# A minibinder for a CBO0543 family protein, substitution by substitution

The target is a CBO0543 family protein from Bacillaceae, possibly one domain of it. Its binding site is largely helical and hydrophobic, formed by a stretch near the N-terminus and another much later in the chain.

Target sequence: MTFAITLFAMSWSFYILFADKSKLPFFLSTVYFGMIVALMSDLFMHVVELWKFNIENRLHIFIARWLTSWGVYFVIMYLFLQWLPKERSLSSIFKYLFYWTTFSIIAEWLFVRMGWFIHLKWWNLFHSYWADWVLYSIFYLHYKWIEKKRNN

Starting binder, 76 residues: SLMLELARDLLNYTESQVKRIVPPGSPEYKIMMDAINFLREKVDEALAHPSPEDKYVVAAVLIVSFIILGEVELLQ

This is the structural model for those sequences.
Amino acid sequence: MTFAITLFAMSWSFYILFADKSKLPFFLSTVYFGMIVALMSDLFMHVVELWKFNIENRLHIFIARWLTSWGVYFVIMYLFLQWLPKERSLSSIFKYLFYWTTFSIIAEWLFVRMGWFIHLKWWNLFHSYWADWVLYSIFYLHYKWIEKKRNN
Amino acid sequence: SLMLELARDLLNYTESQVKRIVPPGSPEYKIMMDAINFLREKVDEALAHPSPEDKYVVAAVLIVSFIILGEVELLQ
């Protein structure tokens, strides 16, 4: 439980420090899409149980998921969109997705090491690595589609 | 700068936890204290001579303190 509050505070500190707040209207739909995907992923884990937070109290789990969604996922998605390379070549985007995926895997490894996050059954960091590649690719494509619609 | 002052306070708290939990003379103690002292110097320099780069100092303090406090928790 304490780690979720700490992550919430840290994420919003990064938002205060680095986010260009004027871009909020342009990012919001893709940010909400990312938050929805994260929450649906958590819902699926109630059935397939491939990973979980190390929290036993049901109310604390619920609160932690809301703090993670409105903190970590909101801010990460916002900064991911904000720092997209201005050159949208395949090479530049591939490198950008690699950097964000690597950051996410390092963060996940740290959470597992600290005992805040648990891999279950056959799930490991290798599976998380490819899942993160897919997710960041989908988020970029969603934002690209939104940009195209705004221009039309 | 309020964020720099909060960063300094976070370093002081982190230092207190290291001193309370981590064995003095261990390699871990030296590494953690060296990181804290280095960042304290950077925060103090930033408070004396404000610049746009101060946000990176604050971010470094947040990241390093988070990692150190996590490691200290594992030792308890």

All complexes here are computed models, and all outcomes are predictions rather than measurements.

The binder lays its third helix across the site. The early turns meet target Phe14, Leu17 and Phe18, the middle places binder Phe66 among target Thr6, Leu7, Met10, Leu110, Phe111 and Trp116, and the far end reaches target Arg113 and Met114. Each mutant is made from and compared with the current lead, the best design up to that point.

## V58I/S65T

Is V58I/S65T likely to harm binding? No, it is predicted to help. Both positions lie in the binder's third helix. Ile58 rests against target Leu17 as valine did, while position 65 makes no lasting target contact as serine or threonine. Isoleucine's extra carbon may fill the space beside the leucine better, although the two effects cannot be separated. This mutant becomes the current lead.

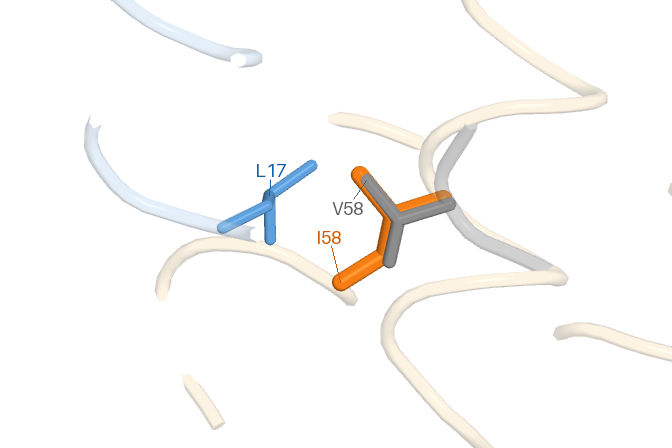
V58I beside target Leu17, with the old side chain in gray, the new one in orange and the target's residue in blue. These views use one predicted model apiece and draw its polar contacts as dashes; the discussion ignores those that don't recur across predictions.

## I58E/G70A/E73I

Is complex formation favoured or disfavoured by I58E/G70A/E73I? Strongly disfavoured, by prediction, and no reliable bound arrangement emerges. In the current lead's third helix, Ile58 meets target Leu17, Gly70 grazes target Met114 and Trp116, and Glu73 just reaches that tryptophan. A charge against leucine or crowding at position 70 could each be costly. The substitutions are dropped.

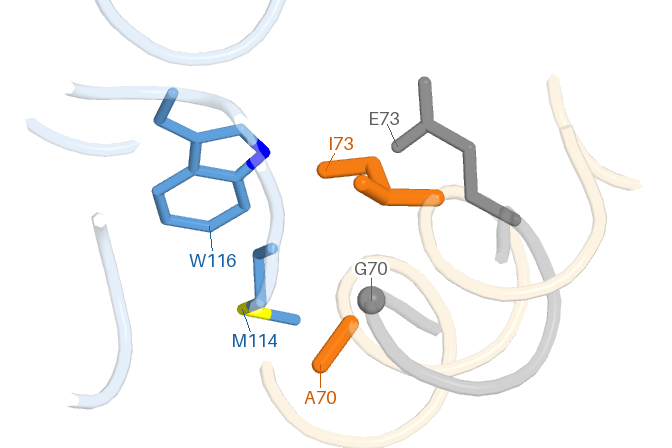
G70A and E73I with target Met114 and Trp116.

## L6R/L62Q/L74K

Does L6R/L62Q/L74K leave affinity unchanged? No, predicted affinity rises. In the binder's third helix, Leu62 lay against target Phe14; glutamine retains that contact, adds target Met10 and hydrogen-bonds to target Ser13. Binder Leu74 leaned on target Arg113 and Met114; lysine keeps the methionine contact and hydrogen-bonds to the arginine's backbone, though it brings two positive charges close together. Position 6, in the binder's first helix, stays out of steady contact. The new hydrogen bonds plausibly contribute, and all three substitutions are carried forward.

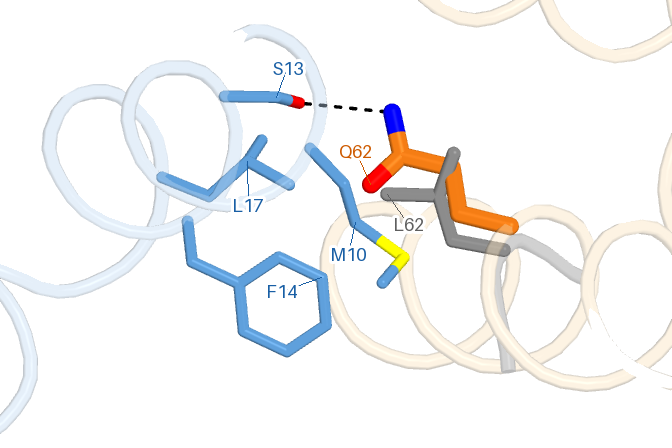
L62Q among target Met10, Ser13, Phe14 and Leu17.

## Q62L/G70A/K74L

Is Q62L/G70A/K74L likely to harm binding? Yes, the predicted harm is large, and the binder cannot be placed with confidence. Restoring both leucines removes the groups that hydrogen-bond to target Ser13 and Arg113, while alanine adds a methyl near target Met114 and Trp116. Earlier designs sat on the target with those leucines, so suspicion falls on G70A, without proof. The current lead stands.

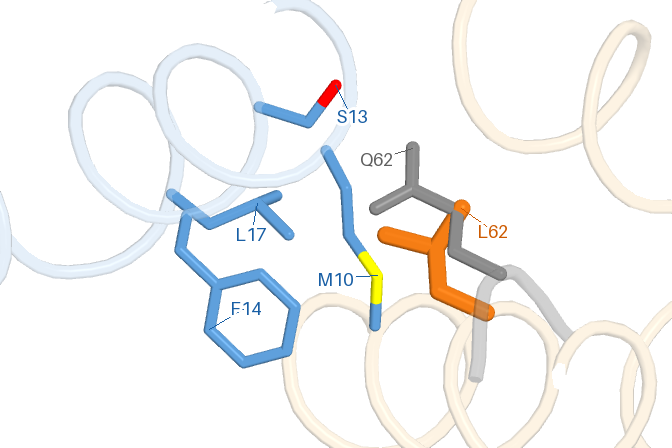
Q62L with target Met10, Ser13, Phe14 and Leu17.

## M3N/F66T/G70T

Does M3N/F66T/G70T favour or disfavour the complex? It heavily disfavours it in the models, leaving no dependable structure. Met3, in the binder's first helix, had covered target Leu17, and binder Phe66 had nestled among target Thr6, Leu7, Met10, Phe111 and Trp116. Smaller polar residues probably serve those hydrophobic patches poorly, and threonine may crowd the spot where binder Gly70 skims the target. None is kept.

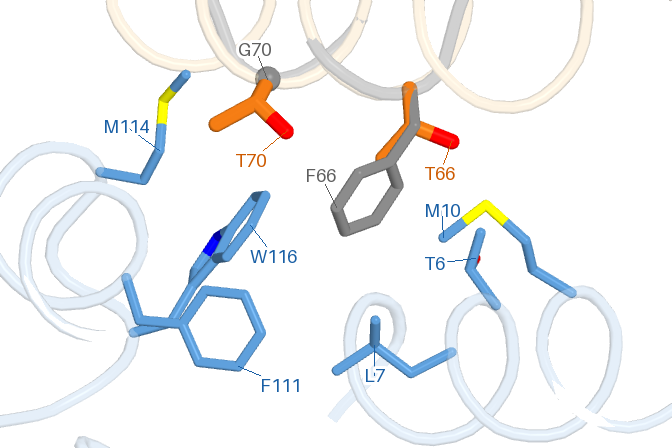
F66T and G70T, overlaid on the earlier design's pose, with target Thr6, Leu7, Met10, Phe111, Met114 and Trp116.

## M3R/I63V/K74L

Does M3R/I63V/K74L leave affinity intact? No, predicted affinity drops sharply, and the binding mode becomes uncertain. The mutant puts a charge where binder Met3 met target Leu17, shortens the third-helix Ile63 that touched target Phe14, and removes the lysine bonded to the backbone of target Arg113. Any of these could contribute, and all are discarded.

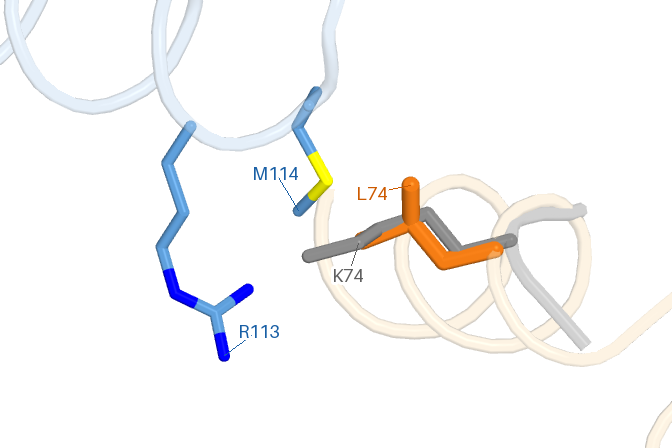
K74L, overlaid on the earlier design's pose, with target Arg113 and Met114.

## Y56W

Is Y56W expected to hurt binding? No, it is likely beneficial. Early in the binder's third helix, tryptophan takes over tyrosine's contact with target Phe18, and its larger ring system may cover the phenylalanine more fully. At the far end, binder Lys74 also gains packing against target Arg113. Made alone, this substitution earns the credit and joins the current lead.

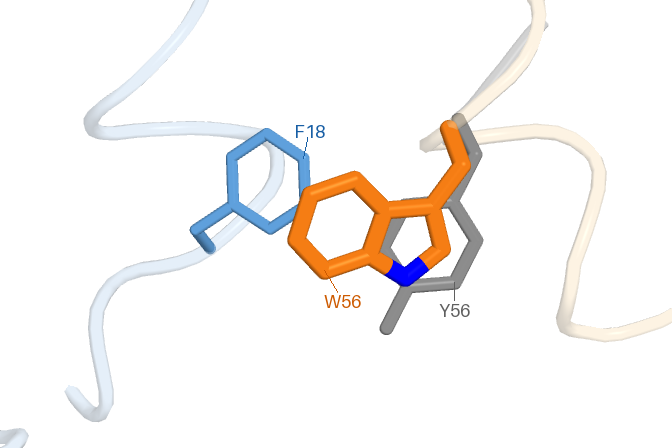
Y56W next to target Phe18.

## Q62L

Is complex formation favoured or disfavoured by Q62L alone? Disfavoured, the models suggest. Binder Gln62 at this stage touches target Met10 and hydrogen-bonds to target Ser13. Leucine touches target Met10 and Phe14 but cannot make that bond. Further along, binder Glu73 loses a hydrogen bond to target Trp116, and binder Lys74 stops packing against target Arg113. A polar partner for the serine appears to be worth more than extra hydrophobic contact, so glutamine stays.

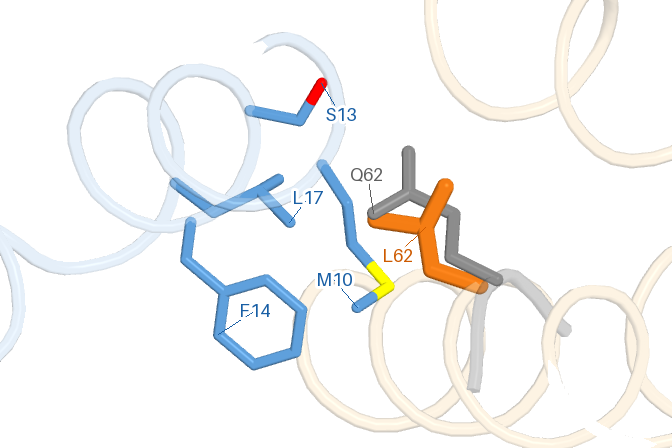
Q62L facing target Met10, Ser13, Phe14 and Leu17.

## E28R/A35E/D54S

Does affinity survive E28R/A35E/D54S intact? No, computed affinity falls steeply. Binder positions 28 and 35, in the second helix, and 54, in the third, have no steady target contact before or after. Yet the bond from binder Glu73 to target Trp116 disappears, as does the packing of binder Lys74 against target Arg113. Each substitution alters charge and might act indirectly, but local contacts do not explain the loss. The mutant is set aside.

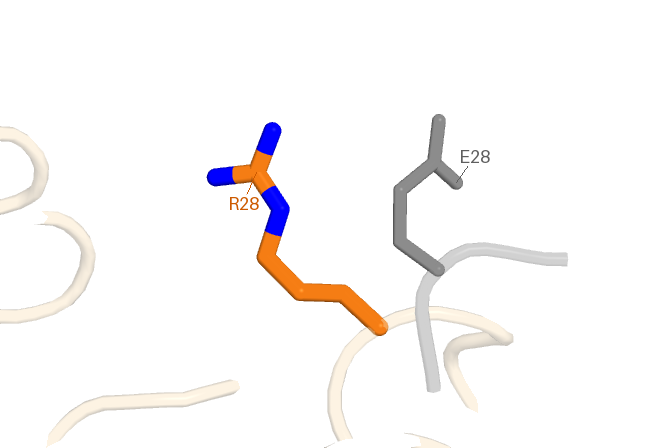
E28R, with no target residue near enough to draw.

## H49N

Is H49N likely to harm binding? No, it is predicted to be about neutral. Position 49 lies in a binder loop, where neither histidine nor asparagine steadily engages the target, which is consistent with so little change. The current lead keeps histidine.

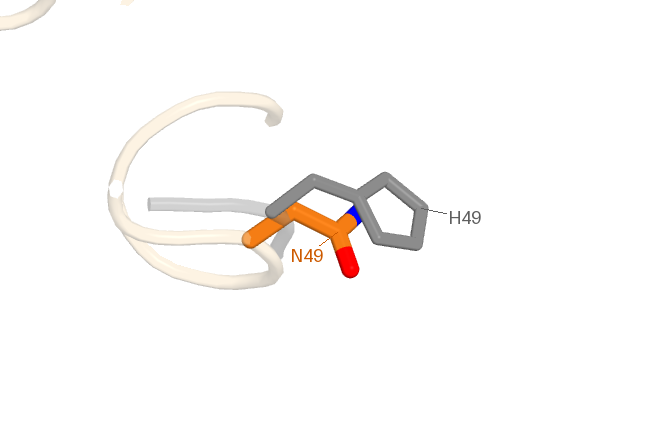
H49N, with no target residue within drawing range.

## K55E/A59Y

Does K55E/A59Y favour or disfavour association? It is predicted to disfavour it greatly, with no trustworthy placement of the binder. Early in the third helix, binder Lys55 lay along target Leu17 and Phe18, and binder Ala59 sat against target Phe14 and Phe18. Glutamate reverses the charge and offers less hydrocarbon, while tyrosine may be too bulky for alanine's space. Neither is retained.

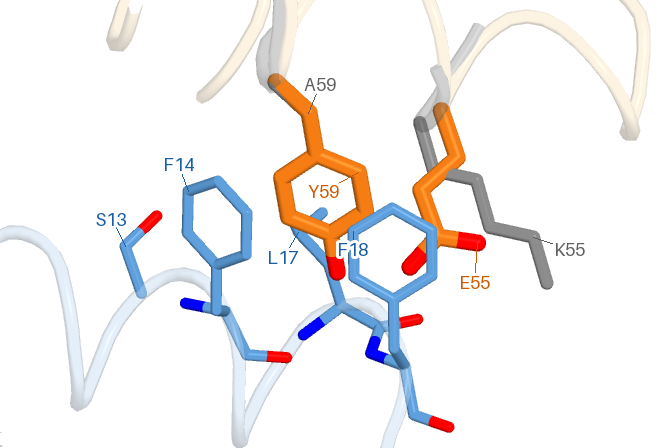
K55E and A59Y, overlaid on the earlier design's pose, with target Ser13, Phe14, Leu17 and Phe18.

## F38Y/E45A/L69G

Does F38Y/E45A/L69G leave affinity as it was? No, modelled affinity increases. Binder positions 38 and 45, in the second helix, and 69, in the third, make no persistent target contact in either design, so the contacts offer no explanation. A change in how the binder's own helices settle together is one possibility. All three enter the current lead.

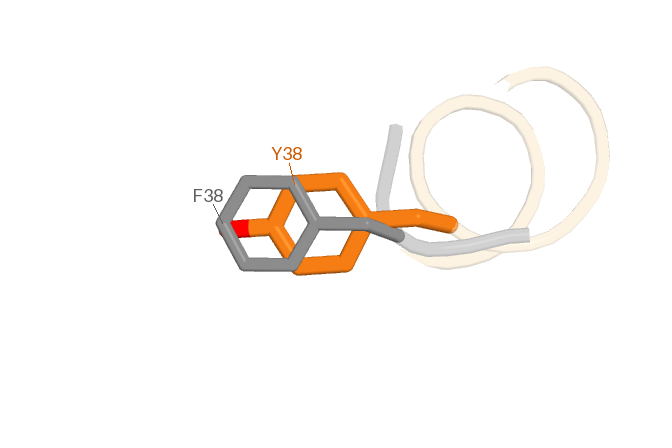
F38Y, with no target residue close enough to show.

## E71V/E73Y

Is E71V/E73Y likely to damage binding? Yes, severely, according to the prediction. Near the end of the third helix, binder Glu71 formed a salt bridge with target Arg113 and touched target Met114; valine preserves only the methionine contact. Binder Glu73 hydrogen-bonded to target Trp116, whereas tyrosine finds no steady partner. Losing these polar links probably explains the decline, though their shares are unknown. Both glutamates stay.

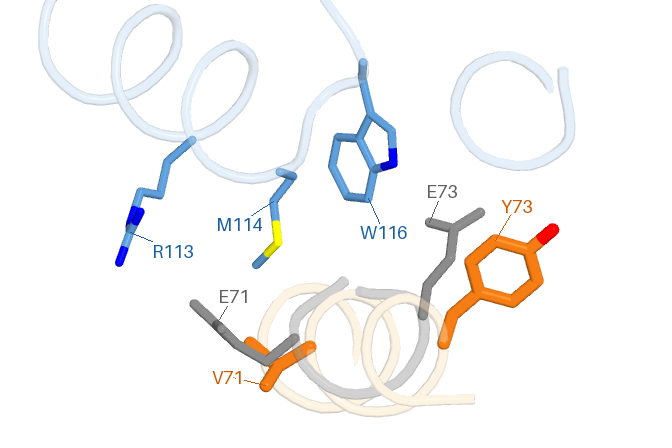
E71V and E73Y with target Arg113, Met114 and Trp116.

## M3Q/G70E/E71M

Is the complex favoured or disfavoured by M3Q/G70E/E71M? Strongly disfavoured in the models, which give no convincing bound structure. Glutamine makes binder position 3 more polar where methionine touched target Ser13 and Leu17. Glutamate brings bulk and charge to binder position 70, beside target Met114 and Trp116, and binder Met71 cannot form the salt bridge to target Arg113. The cause could be any or all of these, and the current lead is unchanged.

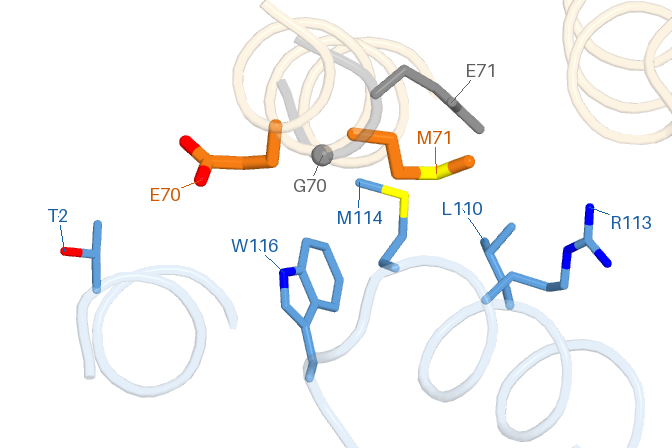
G70E and E71M near target Leu110, Arg113, Met114 and Trp116.

## I58L/G70M

Does I58L/G70M preserve affinity? No, expected affinity plunges, and the binder's position is unresolved. Leucine is a conservative replacement for binder Ile58 against target Leu17. Methionine, however, inserts a long side chain where binder Gly70 only brushed target Met114 and Trp116. Every mutant replacing this glycine has fared far worse, suggesting little room there, although each carries other substitutions. The pair is dropped.

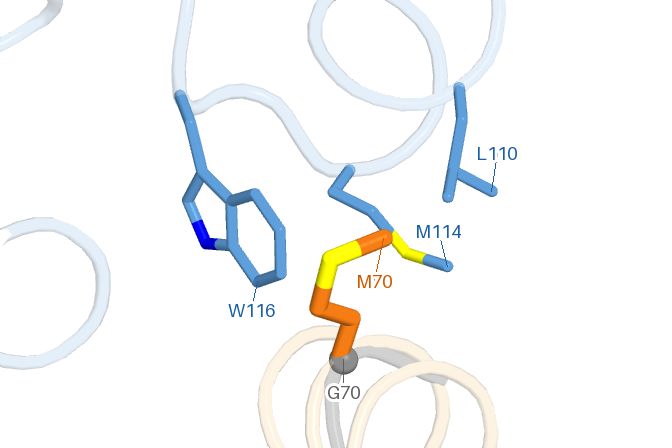
G70M, overlaid on the earlier design's pose, with target Leu110, Met114 and Trp116.

## Q62P

Is Q62P likely to harm binding? Yes, a large loss is predicted, with no reliable complex. Proline cannot reproduce the hydrogen bond from binder Gln62 to target Ser13 and may forfeit the contact with target Met10. Leucine also lacks that bond but costs less, so the extra damage probably comes from distorting the third helix: proline has no backbone NH to continue helical hydrogen bonding. Glutamine remains.

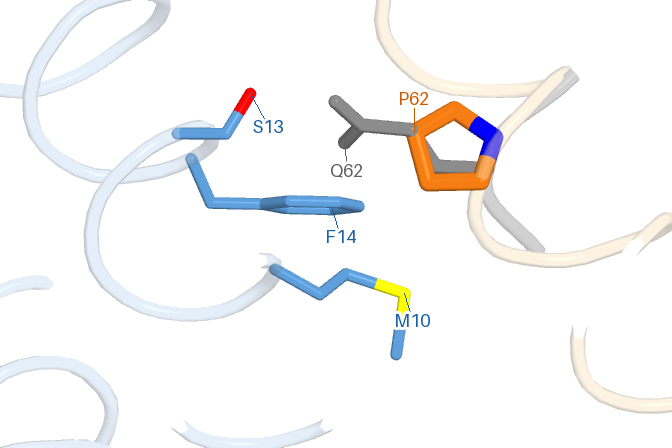
Q62P, overlaid on the earlier design's pose, with target Met10, Ser13 and Phe14.

## F66Y/E71Q/K74R

Does F66Y/E71Q/K74R favour or disfavour complex formation? It greatly disfavours it, by computation, and no clear binding mode survives. Tyrosine adds a hydroxyl where binder Phe66 occupied a mostly nonpolar pocket. Glutamine removes the charge that paired binder Glu71 with target Arg113, and binder Arg74 puts a bulkier positive group where lysine bonded to that arginine's backbone. These modest changes may add up to a poor match, and none is adopted.

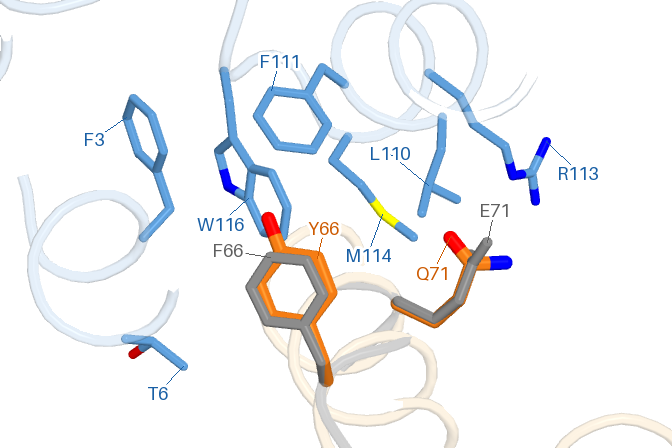
F66Y and E71Q, overlaid on the earlier design's pose, with target residues including Thr6, Phe111, Arg113, Met114 and Trp116.

## K55L

Does K55L leave affinity intact? No, predicted affinity falls a long way, and the binder has no well-defined placement. Binder Lys55 lay against target Leu17 and Phe18, neighbours that might seem to suit leucine, so the contacts do not explain the result. Lysine's reach, flexibility or positive charge may matter, which would also fit the mutant containing K55E. Lysine is kept.

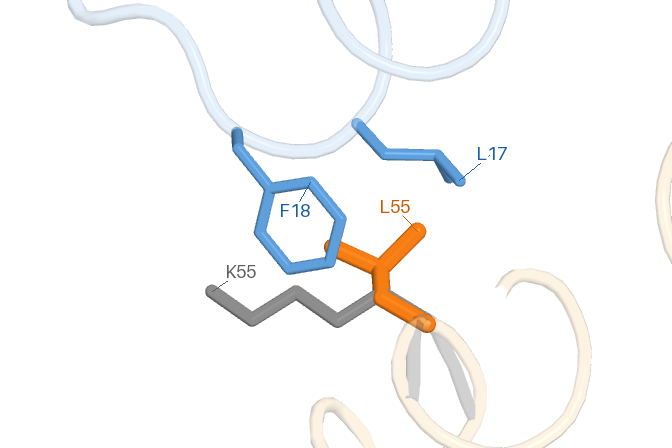
K55L, overlaid on the earlier design's pose, with target Leu17 and Phe18.

## A59R/F66M

Is A59R/F66M expected to harm binding? Yes, greatly, and the modelled complex is too uncertain to read. Arginine puts a long, charged side chain where binder Ala59 fitted against target Phe14 and Phe18. Methionine keeps binder position 66 hydrophobic but lacks the ring that lay among target Thr6, Leu7, Met10, Phe111 and Trp116. Crowding at one site or poorer filling at the other could be responsible. The current lead stands.

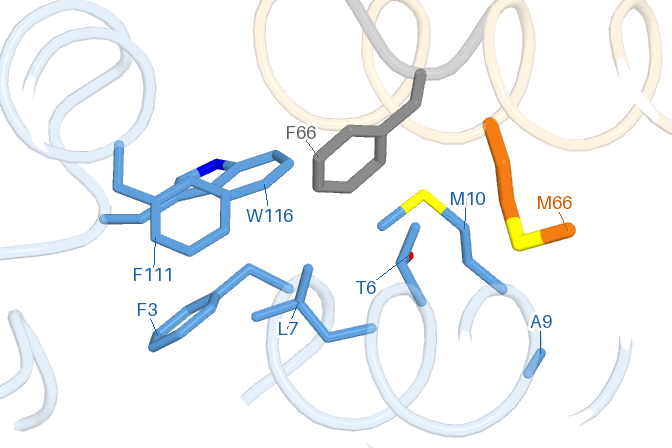
F66M among target residues including Thr6, Leu7, Met10, Phe111 and Trp116.

## The resulting design

The best design overall carries L6R/F38Y/E45A/Y56W/V58I/L62Q/S65T/L69G/L74K. It is predicted to bind far better than the starting binder, and its interface is modelled with confidence.

Its sequence: SLMLERARDLLNYTESQVKRIVPPGSPEYKIMMDAINYLREKVDAALAHPSPEDKWVIAAVQIVTFIIGGEVEKLQ

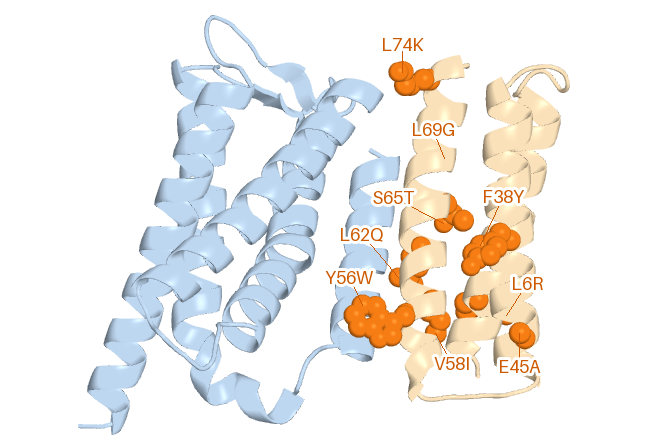
The whole final complex, with the target in pale blue, the binder in pale orange and side chains that differ from the start as orange spheres.

## What this target wants from a binder

The predictions favour a helix that combines close hydrophobic packing with a few well-placed polar groups. Target Phe14, Leu17 and Phe18 are covered by the binder's long Met3 and Lys55, branched Ile58 and Ile63, small Ala59 and large aromatic Trp56. Binder Phe66 supplies a nonpolar ring for the central pocket, and neighbouring Ile67 meets target Leu110.

The favoured polar links run from binder Gln62 to target Ser13, from binder Glu71 to the charge of target Arg113, from binder Lys74 to that arginine's backbone, and from binder Glu73 to target Trp116. Single substitutions support the binder's Lys55, Trp56 and Gln62; the other preferences are inferred from contacts and combined changes.

The models argue against proline in the middle of the binding helix and against leucine at binder positions 55 and 62, despite their hydrophobic neighbours. Less directly, they discourage enlarging the binder's Ala59 or Gly70, replacing its Met3 or Phe66, and removing its glutamates at 71 and 73. Positions outside the interface also deserve care, since changes there can move predicted binding in either direction.